The surface this nanobody covers on the C-type lectin domain of human lymphocyte antigen 75 is made of a helical face, a short piece of strand and several loops. It mixes hydrophobic side chains with polar and acidic ones.

Target sequence: NNGFCYLLVNESNSWDKAHAKCKAFSSDLISIHSLADVEVVVTKLHNEDIKEEVWIGLKNINIPTLFQWSDGTEVTLTYWDENEPNVPYNKTPNCVSYLGELGQWKVQSCEEKLKYVCK

Starting nanobody: EVQLVESGGGLVQPGGSLTLSCAASGSISNIFRMAWYRQAPGKKRELVAGIFGSGIKGYMDSVKGRFTISRDNAKNSVYLQMNSLRAEDTAVYYCTADLPGASGTYYPRYWGQGTLVTVSS

Residues are numbered sequentially along each chain, not by an antibody scheme. Every structure and outcome here is computed, not measured. Each step mutates the parent sequence, meaning the best design so far, and is compared with it.

How does predicted affinity change with G58N, at a CDR2 glycine that only grazes target E101 and L102? It falls, and the mutation is dropped. N58 rests against both residues and hydrogen-bonds to the E101 backbone, but binder R33 loses its hydrogen bonds to target Y79, L102 and Q104. The added side chain may gain its contacts at the expense of more useful ones.

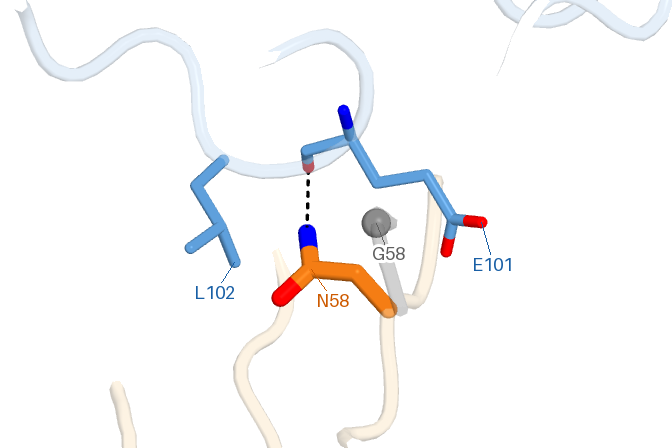
G58N beside target E101 and L102, with the old side chain gray, the new one orange and target residues blue. The close-ups each come from a single predicted structure, whose polar contacts are dashed; a bond that most other predictions lack is treated as absent in the text.

Binder G104, in CDR3, shares a backbone hydrogen bond with target T78. What does G104S do to predicted affinity? It leaves it about the same, so the parent sequence stays. The serine bonds to the backbone of target T76 instead, plausibly an even exchange.

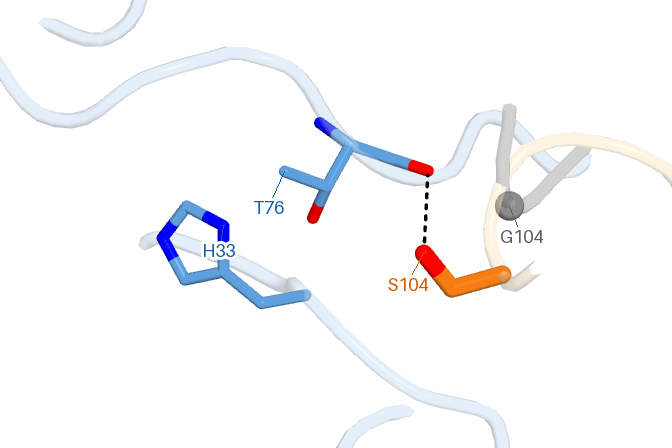
G104S with target H33 and T76, the old binder overlaid on the new pose.

Next along CDR3, T105 hydrogen-bonds to target T78. Is T105Q likely to hurt the interaction? No, it is predicted to help, and Q105 joins the parent sequence. Glutamine keeps the bond and also lies against target T78 and W80, suggesting that its longer reach adds packing without sacrificing polar contact.

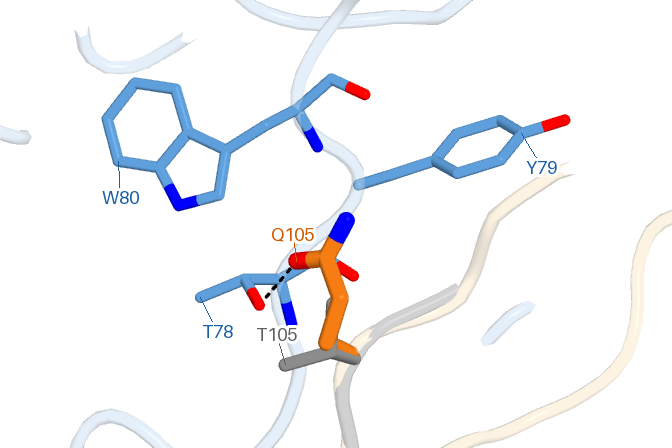
T105Q with target T78, Y79 and W80.

In CDR2, F52 contacts target V38, E39 and V42, while the backbone of binder Y59 bonds to target E101. How does predicted affinity respond to F52Y+Y59V+Q105G, which also replaces the glutamine lying on target T78 and W80? It falls, and the set is discarded. The pose shifts, with Y52 touching target V42 and bonding to the E101 backbone, while V59 and G105 hardly reach the target. Losing the glutamine may contribute, but the three effects cannot be separated.

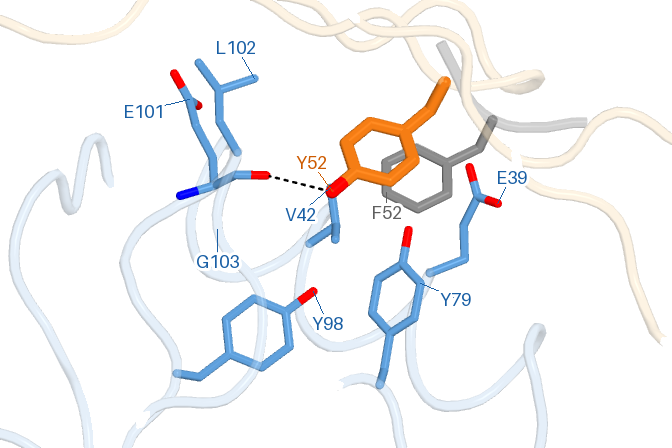
F52Y with target E39, V42, Y79, Y98, E101, L102 and G103.

R33, in CDR1, hydrogen-bonds to target Y79, Q104 and the backbone of L102. What does R33L do to predicted affinity? It lowers it, so arginine stays. Leucine merely brushes target Y79, and the likely problem is that its hydrocarbon side chain offers these polar groups no bonding partner.

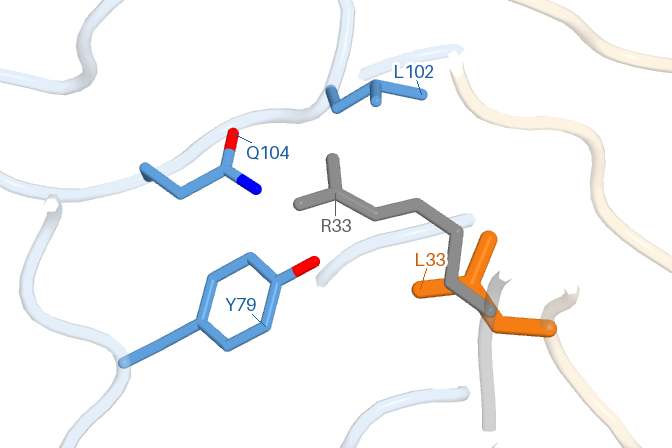
R33L with target Y79, L102 and Q104.

Is Y107F, at a CDR3 tyrosine with no consistent target contact, likely to weaken binding? Yes, it probably hurts in the prediction, and the parent sequence is kept. F107 settles against target L35, L77, T78 and Y79, but the pose moves and CDR2 loses some contacts with target E39 and E101. The rearrangement may offset the new hydrophobic packing.

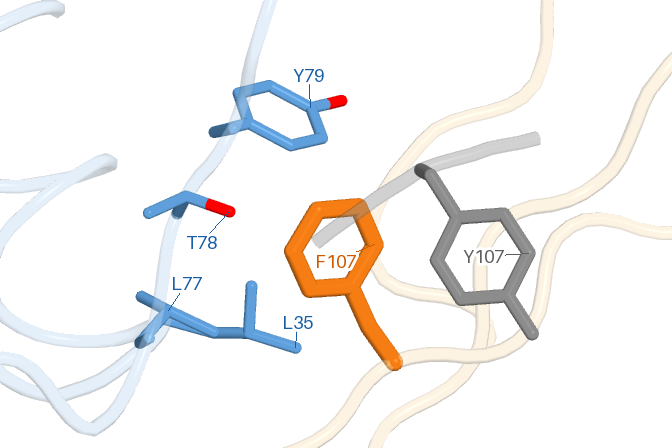
Y107F with target L35, L77, T78 and Y79, the old binder overlaid on the new pose.

What happens to predicted affinity when Q105D replaces the binder glutamine that contacts target T78 and W80? It falls sharply, and glutamine is retained. Aspartate scarcely reaches T78, and binder R45 loses its salt bridge to target E82. A shorter side chain probably forfeits the packing, and its negative charge may suit this acidic loop poorly.

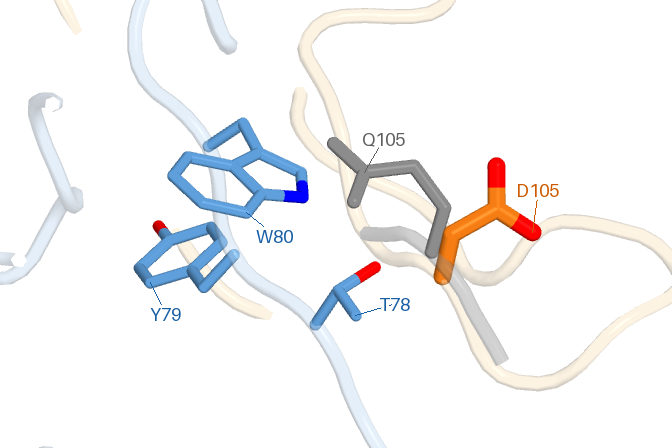
Q105D with target T78, Y79 and W80.

Y106, in CDR3, lies against target L35, L77 and Y79 and shares a backbone hydrogen bond with T78. What does Y106V do to predicted affinity? It leaves it roughly unchanged, and the mutation is not adopted. Valine makes no lasting contact, while framework K44 and R45 pick up contacts with target N83. These may compensate, though the contacts do not fully explain the tolerance.

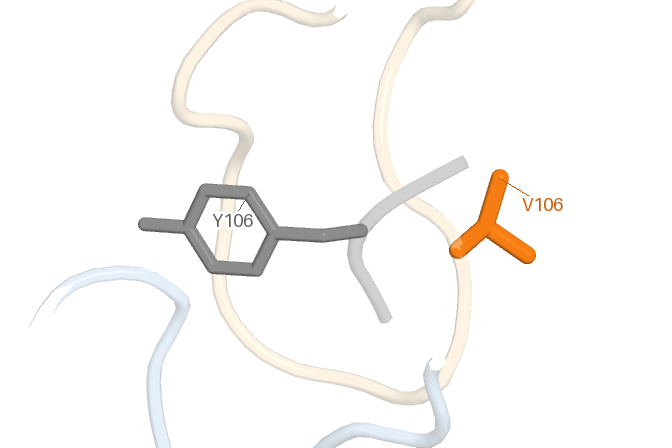
Y106V, the old binder overlaid on the new pose, with no target residue near enough to draw.

F32, in CDR1, sits against target L35, V38 and Y79. Is F32Y+Y59N+Y106M, which also replaces the tyrosines contacting target E101 and the patch around L77, likely to hurt? Yes, it is predicted to hurt badly, and the parent sequence stands. No reliable pose emerges, so there are no new contacts to interpret and no single mutation to blame.

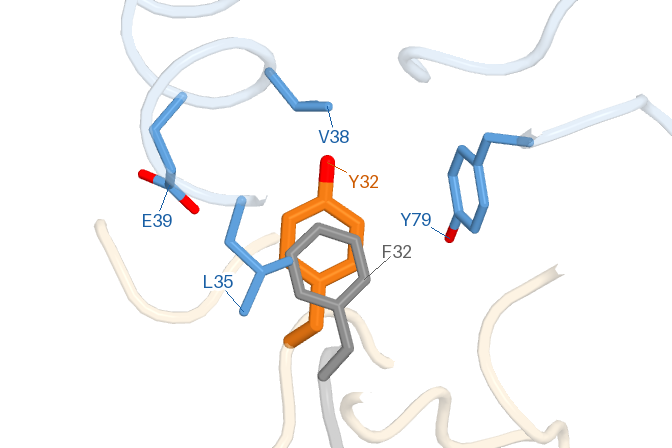
F32Y with target L35, V38, E39 and Y79.

Binder R33 still bonds to target Y79, L102 and Q104, whereas P100 and Y107 in CDR3 have no stable contacts. How does predicted affinity change with R33K+P100T+Y107F? It rises, and all three enter the parent sequence. K33 keeps the bonds to target Q104 and the L102 backbone, T100 grazes target L35, and F107 has no steady partner in this model. Framework Y37, K44 and R45 gain contacts with target E82 and N83, which may explain the improvement. Since Y107F alone is probably harmful, the benefit seems to need one or both of its companions.

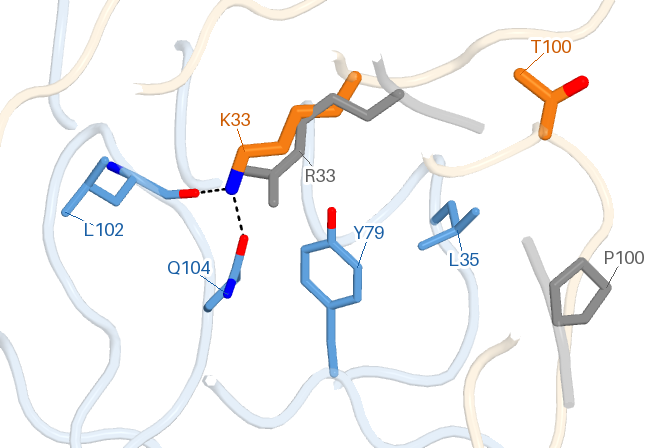
R33K and P100T with target L35, Y79, L102 and Q104.

What does K57A, at a CDR2 lysine that only skims target E101, do to predicted affinity? It raises it, and A57 is carried forward. Alanine is just as marginal a contact, and binder S54 loses a hydrogen bond to target E39, so the contacts do not explain the gain.

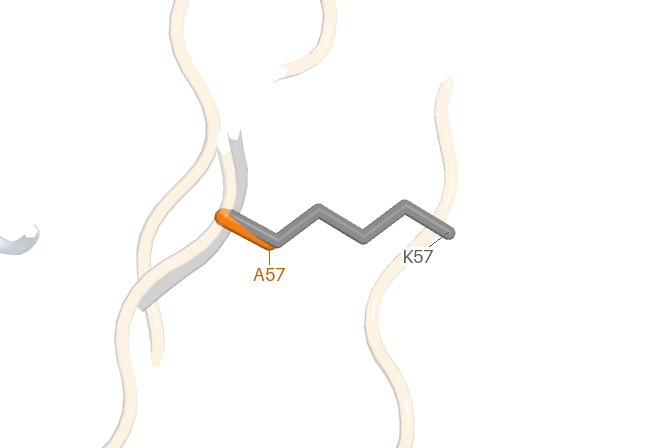
K57A, with no target residue near enough to draw.

In CDR2, G50 just reaches target L102 and F52 rests on target V42 and L102, while R109 in CDR3 forms a salt bridge with target E82. Is G50L+F52N+R109A likely to hurt the interaction? Yes, predicted binding is far weaker, and the set is dropped. The model cannot place the binder with confidence. Crowding at position 50, the missing ring and the lost charge are all possible causes.

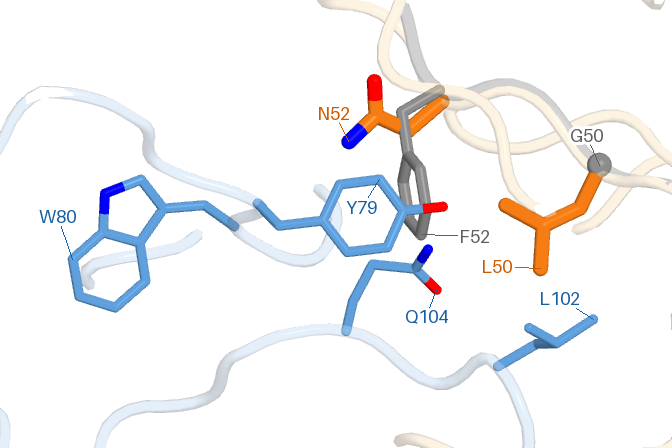
F52N and G50L with target Y79, W80, L102 and Q104, the old binder overlaid on the new pose.

How does predicted affinity change with K33Q, at the binder lysine that bonds to target Q104 and the L102 backbone? It holds about steady, and lysine remains. Glutamine makes both bonds and adds one to target Y79. Together with the leucine result, this suggests that donating hydrogen bonds matters more here than carrying a charge.

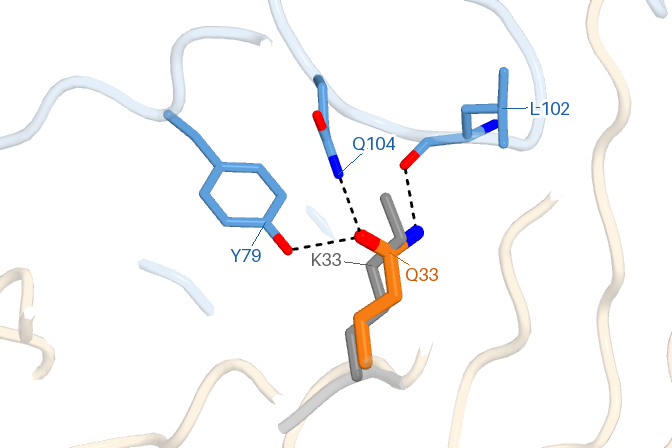
K33Q with target Y79, L102 and Q104.

Binder S54 now only brushes target E39, and binder G104 lightly touches target T76 and L77. What does K33L+S54Y+G104Y, which also replaces the lysine bonding to target L102 and Q104, do to predicted affinity? It lowers it greatly, and the parent sequence is unchanged. There is no trustworthy pose to inspect. Leucine again cannot make the side-chain bonds of position 33, and two bulky tyrosines may be hard to accommodate, but their shares of the loss are unknown.

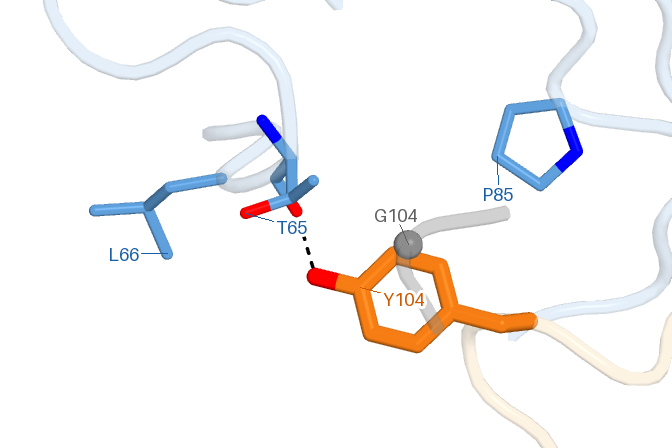
G104Y with target T65, L66 and P85, the old binder overlaid on the new pose.

Binder S54 and A57 make glancing contact with target E39 and E101 respectively, and binder R109 pairs with target E82. Is S54N+A57M+R109S likely to hurt the interaction? Yes, it is predicted to, and none of the three is kept. N54 hydrogen-bonds to target E39 and T43, M57 stays peripheral, and S109 makes no lasting contact. Framework Y37 also loses its contacts with target E82 and Q104. These losses and the missing salt bridge may outweigh the new bonds, though no mutation is tested alone.

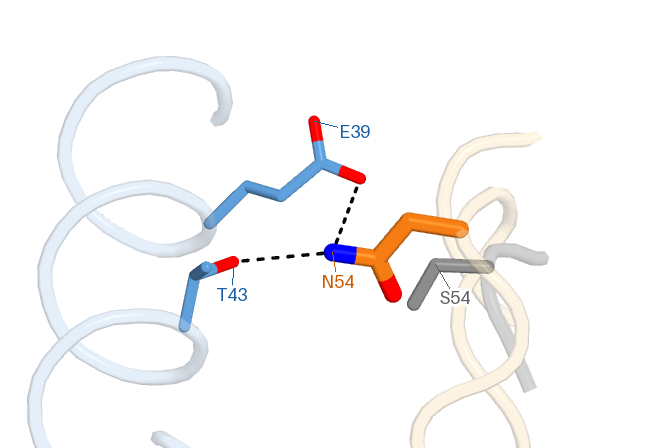
S54N with target E39 and T43.

The best design overall carries R33K+K57A+P100T+T105Q+Y107F. It is predicted to bind far better than the starting nanobody, and its interface is modelled with confidence.

Final nanobody: EVQLVESGGGLVQPGGSLTLSCAASGSISNIFKMAWYRQAPGKKRELVAGIFGSGIAGYMDSVKGRFTISRDNAKNSVYLQMNSLRAEDTAVYYCTADLTGASGQYFPRYWGQGTLVTVSS

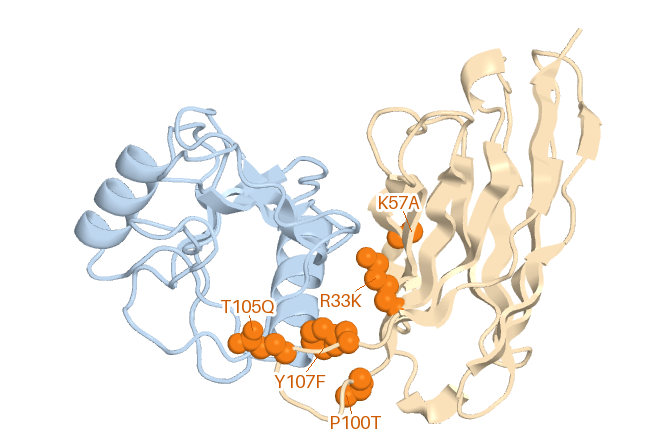
The whole final complex, with the target pale blue, the binder pale orange and the side chains that differ from the start as orange spheres.

The predictions favor a binder that covers this target's hydrophobic patches while satisfying the polar groups between them. In the final model, binder F32 and F107 share the patch around target L35 and Y79, binder F52 lies on target V42 and L102, and binder I56 rests on the helix. Every set that replaces F32 or F52 fares worse, although neither is changed alone. Binder position 33 calls for a hydrogen-bond donor that reaches target Q104 and the L102 backbone, such as lysine, glutamine or arginine. At binder position 105, glutamine is the best residue tried, lying on target T78 and W80 when introduced and beside V75 and T76 in the final model. Binder D98 bonds to target Y79, while binder Y37, R45 and R109 gather around target E82, where positive charge appears worth keeping.

The predictions also prefer alanine to lysine at binder position 57, for reasons the contacts do not reveal. They argue against leucine at binder position 33, aspartate at 105 and asparagine at 58, and against gaining a local contact at the cost of established hydrogen bonds elsewhere.